# Designing a Minibinder for a Bacterial DUF4304 Protein

The target is a bacterial protein containing a DUF4304 domain, and the binder is a helical protein of 87 residues.

Target sequence: MNKLEFKKFCHTEFIKRGFKKIKNGYYLQGSKDILCGIFLQKSNFGELYYVNYCFHVCALKENIIPSYYDMDIDGGRITVKSKTQKDSKDLPIMTSQIEYENYSAEELAKYFDKEFKEMILPPIYQGKKYILDNLNKLYFLTLRPKEVMRKLQE

Starting binder: NAKLRGIARRLRHFRKKVKLVYEEAKLFIMKLINQLIDTVEGIINGSGGTIAEAKRIGKKLIKAFKRFKELLDELIEELEDIVDDIN

Co-folded model of the target and the binder:
Amino acid sequence: MNKLEFKKFCHTEFIKRGFKKIKNGYYLQGSKDILCGIFLQKSNFGELYYVNYCFHVCALKENIIPSYYDMDIDGGRITVKSKTQKDSKDLPIMTSQIEYENYSAEELAKYFDKEFKEMILPPIYQGKKYILDNLNKLYFLTLRPKEVMRKLQE
Amino acid sequence: NAKLRGIARRLRHFRKKVKLVYEEAKLFIMKLINQLIDTVEGIINGSGGTIAEAKRIGKKLIKAFKRFKELLDELIEELEDIVDDIN
């Protein structure tokens, strides 16, 4: 896909899952106190995007939509099997660097489906409890910032 | 303390910008270095690669470093602004 086609593909994939586009992000709040934001990050170095997903622990208010930089939990990214990078055993690696020119929509949809099912949707629908119960599986929370941990445990 | 809370928010945003720049620069630069090494070794042992290809990868690597320097200069300017506002 070219750049425009990739961005349209992402838009379609997020909208069909109930996300709403607000400014530069796609947002979904499920049944609990967790807001998910998805943010497309254009590479500084090549023809690729990172698809970042973030979570925000909502206190009591839903008036303010946090920007990408204000999200409580960041660092999650959709990964795909690389077509240009291999490990030391000449096997394809999983990468967050989506070189969009190398993929069809059908190929990317499989990776998106997997990431939404396994990583993105469970925190949204199961809330703070899911996050607290799965800290070791949420690789992007390894630093466990004090302010975020406090908000999760309130 | 509203001014200091504003500075703290700007510093947290800055921290994330630094993380994003370093992580991406590392991935790209190391990938290009490894590709260049593989190409040169292929030429030496006759298993593949060309001088023209090695030069092309080397030029991409130089471009990546120049871009990384631009990004660092931007971060330095932003940090200077934040520090100047601490009062």
């Amino acid at each position: 896909m070219n750049k425009l086609e990739f961005k349209k593909f992402c838009h379609t994939e997020f909208i069909k899952r109930g996300f709403k586009k607000i400014k530069n992000g796609y947002y979904l709040q499920g049944s609990k106190d967790i807001l998910c934001g998805i943010f497309l990050q254009k590479s500084n170095f090549g023809e690729l995007y990172y698809v970042n997903y973030c979570f925000h622990v909502c206190a009591l208010k839903e008036n303010i939509i946090p920007s990408y930089y204000d999200m409580d939990i960041d660092g999650g990214r959709i990964t795909v099997k690389s077509k240009t990078q291999k490990d030391s055993k000449d096997l394809p690696i999983m990468t967050s660097q989506i070189e969009y020119e190398n993929y069809s929509a059908e190929e990317l949809a499989k990776y998106f489906d997997k990431e939404f099912k396994e990583m993105i949707l469970p925190p949204i629908y199961q809330g703070k409890k899911y996050i607290l119960d799965n800290l070791n599986k949420l690789y992007f929370l390894t630093l466990r910032p004090k302010e975020v941990m406090r908000k999760l445990q309130e | 303390n509203a001014k200091l809370r504003g500075i703290a928010r700007r510093l947290r945003h800055f921290r994330k910008k630094v993380k994003l720049v370093y992580e991406e620069a590392k991935l790209f630069i190391m990938k290009l270095i490894n590709q260049l090494i593989d190409t040169v070794e292929g030429i030496i042992n006759g298993s593949g690669g060309t001088i023209a290809e090695a030069k092309r990868i080397g030029k991409k690597l130089i471009k990546a470093f120049k871009r990384f320097k631009e990004l660092l200069d931007e971060l330095i300017e932003e940090l200077e602004d934040i520090v100047d506002d601490i009062n």

The target's site includes a loop running through S43, N44, F45 and G46, strand residues Q41 and Y50, a helical patch at Y68, Y69 and D70, and further loop residues such as D74, R77, Q85 and Q97. The binder's first helix lies across this surface, while its second meets N44 and F45.

All structures and binding effects here are computed, and only experiments could confirm them. Each design mutates the running best, initially the starting binder, and is compared with it.

## The binder's helices and their contacts

Problem: Binder residues F14, in the first helix, and E74, in the second, make no lasting contact with the target. What do F14L and E74K do together?

Solution: The pair is predicted to be beneficial and is carried forward. Neither new residue steadily touches the target, so the contacts do not explain the gain.

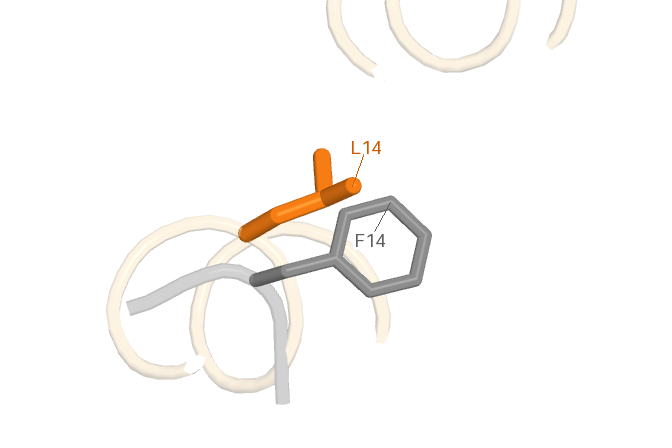
F14L has no target residue near enough to draw; close-ups show old side chains in gray, new ones in orange and target residues in blue. Here and below, any dashes link polar atoms that lie close in one sampled model; the discussion ignores those that don't recur across predictions.

Problem: Binder F28, in the first helix, rests against target F45 and L48. How does F28P fare?

Solution: It is predicted to weaken binding severely and is discarded. No reliable bound arrangement emerges. Proline removes the aromatic ring and cannot donate a backbone hydrogen bond, so it probably disrupts both packing and helix.

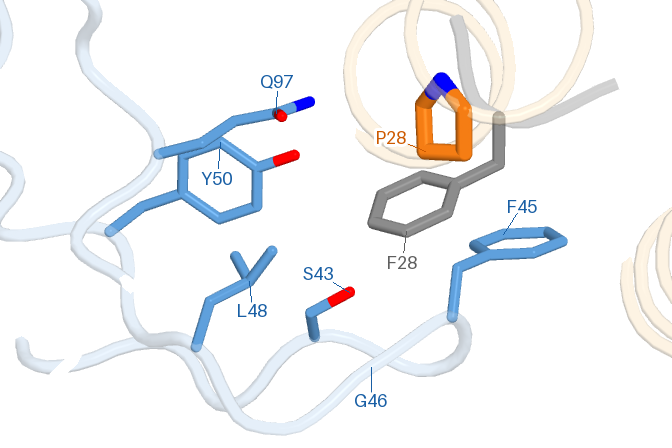
F28P, with target residues including F45, G46 and L48.

Problem: Binder R9 forms a salt bridge with target D70. Binder E24 touches target F45 and hydrogen-bonds to S43, N44 and Y50. What follows from R9F with E24H?

Solution: The design ranks far worse and is dropped. Its placement on the target is uncertain. Each mutation removes a charge from a polar contact, so either could be responsible.

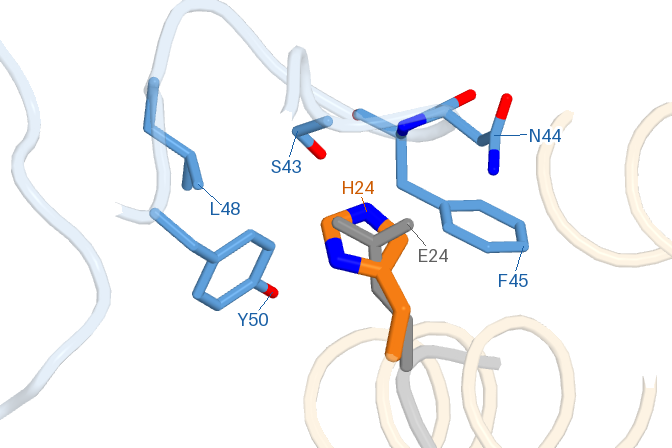
E24H, overlaid on the earlier design's pose, near target S43, N44, F45 and Y50.

## Around the target's Y50 and F45

Problem: Binder L20, in the first helix, leans on target Y68. What is the effect of L20F?

Solution: This design is predicted to bind more weakly, so leucine stays. The phenylalanine meets target Q41, Y50 and R77 instead of Y68, and binder E24 gains contact with N44. The bulkier ring seems to trade a useful hydrophobic contact for more polar surroundings.

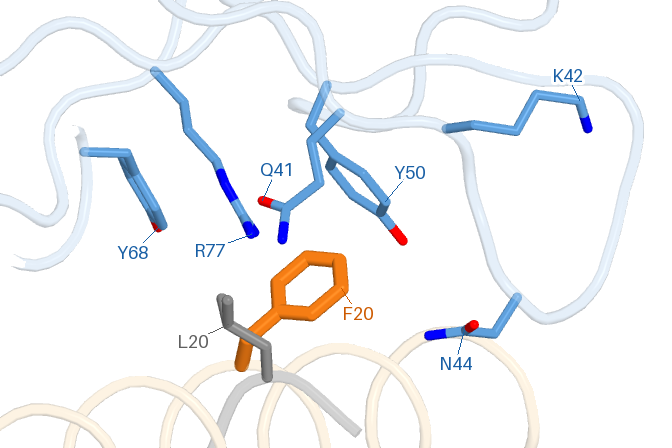
L20F among target residues including Q41, Y50, Y68 and R77.

Problem: Binder E24 hydrogen-bonds to target S43, Y50 and both the side chain and backbone of N44. What happens when E24D shortens it?

Solution: The mutation is predicted to strengthen binding and joins the running best. Aspartate keeps the bonds to S43, Y50 and the N44 backbone, though the other N44 bond goes, as do binder R67's bonds to N44. Binder K19 and E23 gain salt bridges to target D74 and R77, respectively, and binder L20 reaches Q41. The shorter acid may let the helix settle closer.

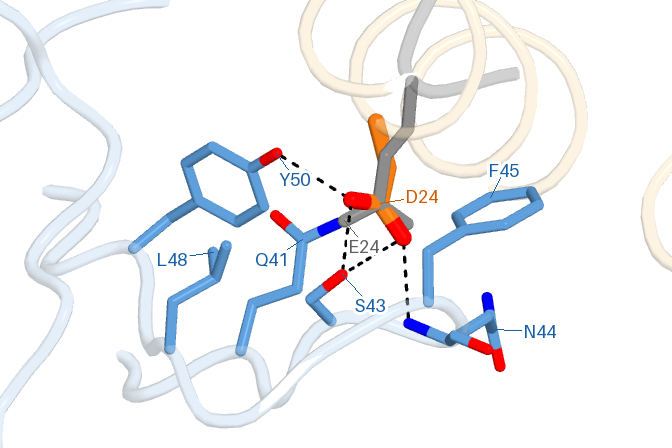
E24D beside target S43, N44, F45 and Y50.

Problem: Binder D24 bonds to target S43, N44 and Y50, while binder F28 contacts F45. How do D24R and F28Y perform together?

Solution: They are predicted to be strongly deleterious and are not kept. The complex cannot be modelled with confidence. A long cation seems ill suited to hydrogen-bond donors that hold a short acid, though tyrosine's added hydroxyl may also contribute.

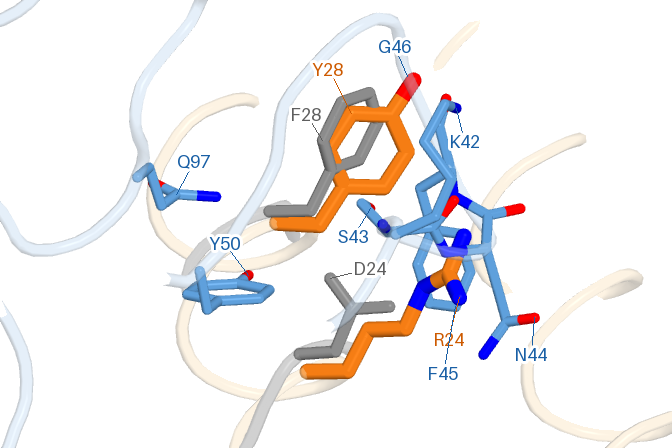
D24R and F28Y, overlaid on the earlier pose, near target S43, N44, F45 and Y50.

Problem: Binder F28 lies against target F45. What does F28R do by itself?

Solution: It is predicted to diminish binding, and phenylalanine remains. Arginine still touches F45, and binder K31 gains a hydrogen bond to target T84. A flexible, charged chain probably covers this hydrophobic spot less well than a phenyl ring.

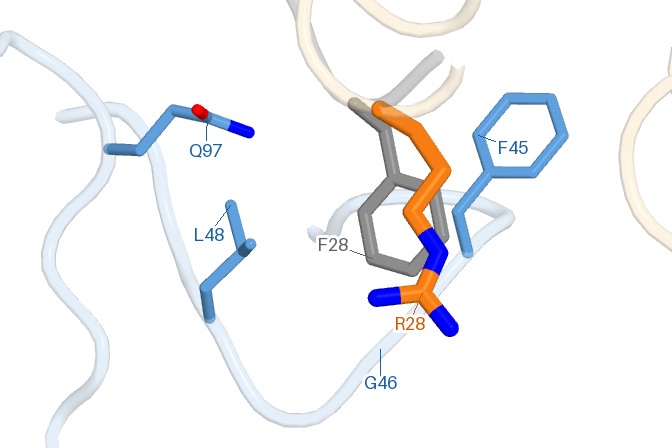
F28R with target F45, G46, L48 and Q97.

## Along the site, from the target's Y68 to Q85

Problem: Binder K16 touches target Y68 and Y69, hydrogen-bonds to the Y68 backbone and forms a salt bridge with D74. Binder L27, farther along the first helix, contacts target Y50 and Q97. What comes of K16E with L27K?

Solution: Predicted binding is much weaker, and the pair is set aside. No dependable pose is found. Glutamate would likely repel target D74, while lysine puts a charge into a packing position; their effects cannot be separated.

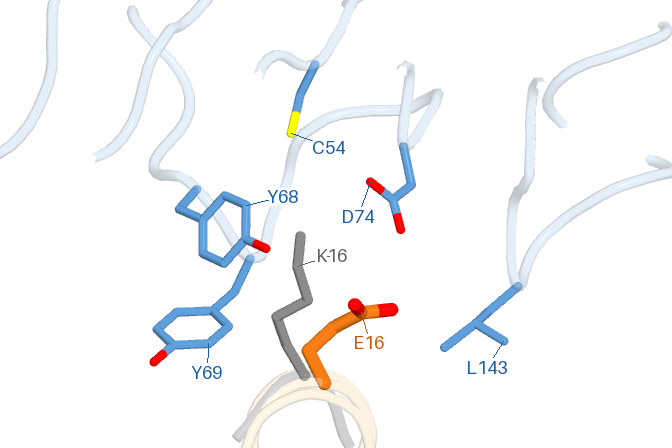
K16E near target Y68, Y69 and D74.

Problem: Binder F28 and R67 touch target F45 from different helices. How does the combination of F28L and R67L rank?

Solution: It ranks far worse, leaving the running best unchanged. Both leucines touch F45, and L67 also meets N44, but binder F68 loses its F45 contact. The packing around that ring may be disturbed, through either mutation or both.

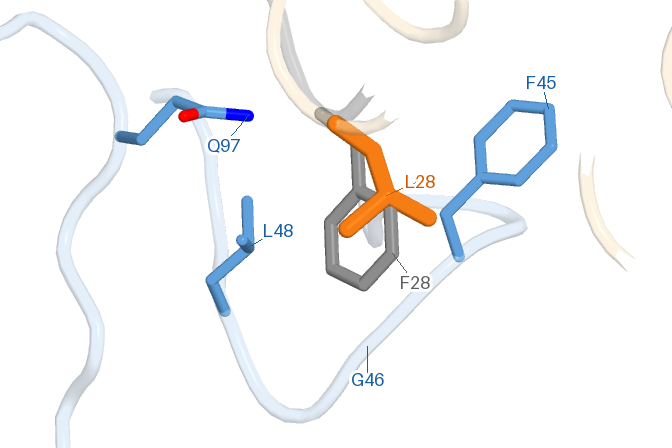
F28L with target F45, G46, L48 and Q97.

Problem: Binder K16 engages target Y68, Y69 and D74. Binder K31 touches target Q85 and forms a salt bridge with E99. What do K16R and K31M bring?

Solution: The design is predicted to bind more tightly and becomes the running best. Arginine retains lysine's contacts and adds hydrogen bonds to the backbones of target Y69 and M71. Methionine keeps the Q85 contact without the salt bridge. Arginine's broad guanidinium group plausibly suits the backbone carbonyls, but neither mutation is tested alone.

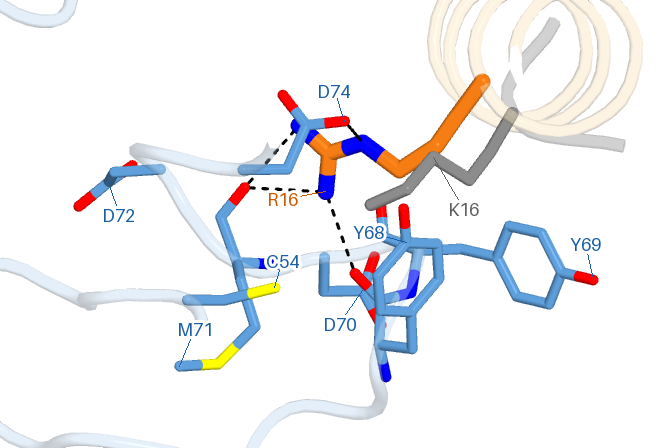
K16R among target residues including Y68, Y69, M71 and D74.

## The target's N44 loop and its neighbors

Problem: Binder D24 accepts hydrogen bonds from target S43, N44 and Y50, and binder R67 borders F45. What is the result of D24N with R67Y?

Solution: The pair is predicted to weaken binding sharply and is left behind. Where the binder sits becomes unclear. Asparagine is similar in size to aspartate but uncharged, which may weaken the hydrogen bonds; the tyrosine ring could also crowd the loop.

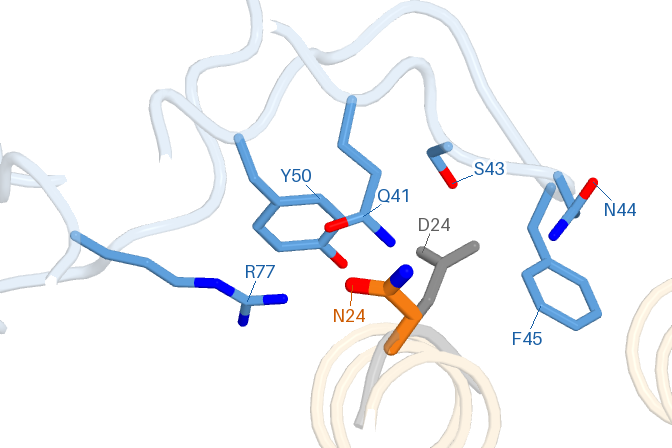
D24N, overlaid on the earlier pose, beside target S43, N44, F45 and Y50.

Problem: Binder L27 touches target Y50 and Q97, with a backbone hydrogen bond to Q97, and binder M31 contacts Q85. How do L27S and M31Y fare?

Solution: This design ranks much worse and is not adopted. Serine keeps only the Q97 packing, while tyrosine touches target T84 and Q85 and bonds to the T84 backbone. Binder R67 bonds to N44 again, but binder F28 loses L48, and binder R16 loses its Y69 backbone bond and close packing with D74. Shrinking one side chain while enlarging the other may shift the whole helix.

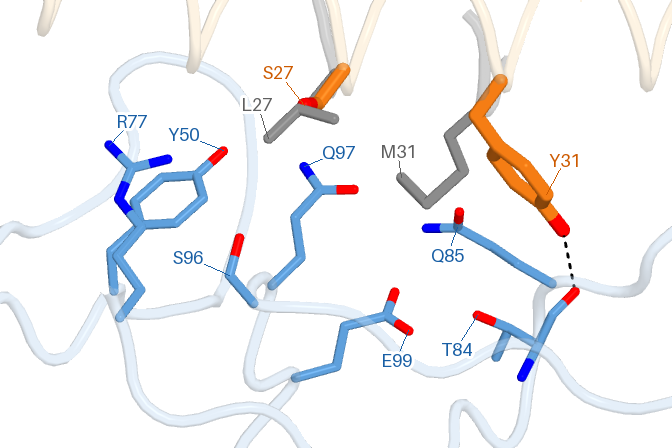
L27S and M31Y near target Y50, T84, Q85 and Q97.

Problem: Binder L71, in the second helix, sits against target N44 and F45. What does L71S change?

Solution: A large loss of binding is predicted, so leucine is retained. Serine only grazes N44 and no longer reaches F45. Binder R15 gains a salt bridge to target E147, and binder R67 bonds to the N44 backbone, but these apparently cannot replace the hydrophobic cover on F45.

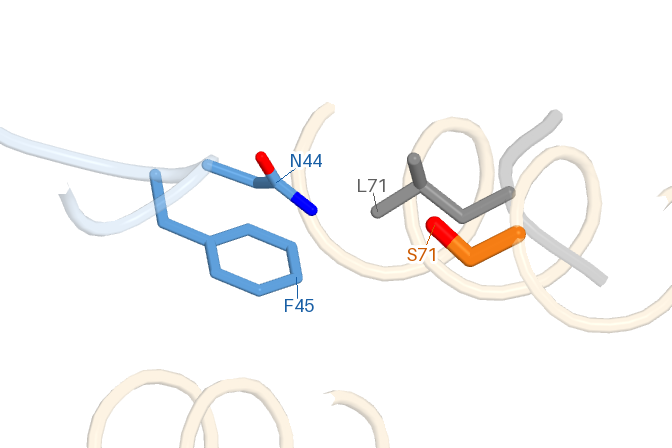
L71S beside target N44 and F45.

Problem: Binder E23 forms a salt bridge with target R77, and binder D24 bonds to S43, N44 and Y50. What happens with E23Y and D24H?

Solution: The mutations are predicted to be highly deleterious and are discarded. The binder finds no convincing placement. Both acids become rings, which may cost the salt bridge, the hydrogen bonds or both.

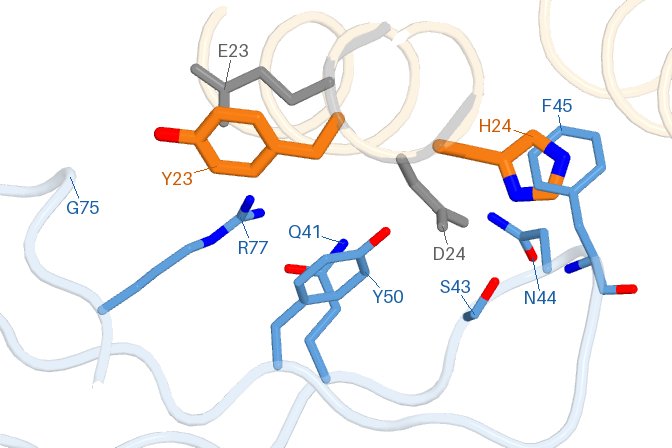
E23Y and D24H, overlaid on the earlier pose, near target S43, N44, Y50 and R77.

Problem: Binder D24 bonds to target S43, N44 and Y50, while binder F68, in the second helix, contacts F45. What do D24N and F68P do?

Solution: They are predicted to diminish binding greatly, and the running best stands. The bound geometry is again uncertain. Losing the charge could loosen the polar contacts, and proline could distort the helix while removing a ring beside F45.

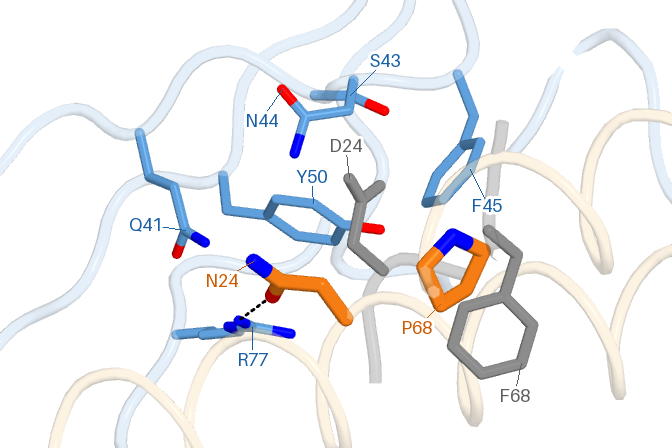
D24N and F68P with target residues including S43, N44, F45 and Y50.

## What this target wants from a binder

The best design carries F14L, K16R, E24D, K31M and E74K. It ranks far better than the starting binder, with a confidently predicted interface.

Final binder: NAKLRGIARRLRHLRRKVKLVYEDAKLFIMMLINQLIDTVEGIINGSGGTIAEAKRIGKKLIKAFKRFKELLDKLIEELEDIVDDIN

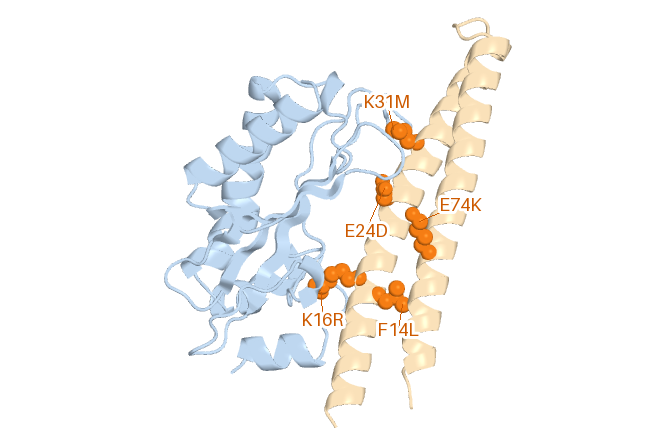
The final complex, with the target pale blue, the binder pale orange and side chains that differ from the start as orange spheres.

The predictions favor a short acid at binder position 24, facing target S43, Y50 and the N44 backbone. Aspartate outranks glutamate. Designs with histidine, arginine or asparagine there all rank far worse, although each carries a second mutation.

They also favor hydrophobic cover for target F45, supplied by binder F28, F68 and L71, with A25, A64 and R67 alongside. Single mutations support phenylalanine at 28 and leucine at 71, and prefer leucine to phenylalanine at 20, beside target Y68.

Paired mutations give more tentative support to arginine at binder position 16, against target D74 and nearby backbone carbonyls, and to leucine at 27, against Y50. Binder R9, K19 and E23 add salt bridges whose individual worth is untested.

The predictions argue against prolines in the contacting helices, small polar or charged replacements for F28 and L71, and loss or reversal of the charges at 16 and 24. New contacts elsewhere do not ensure a better rank when the packing against target F45 or Y68 suffers.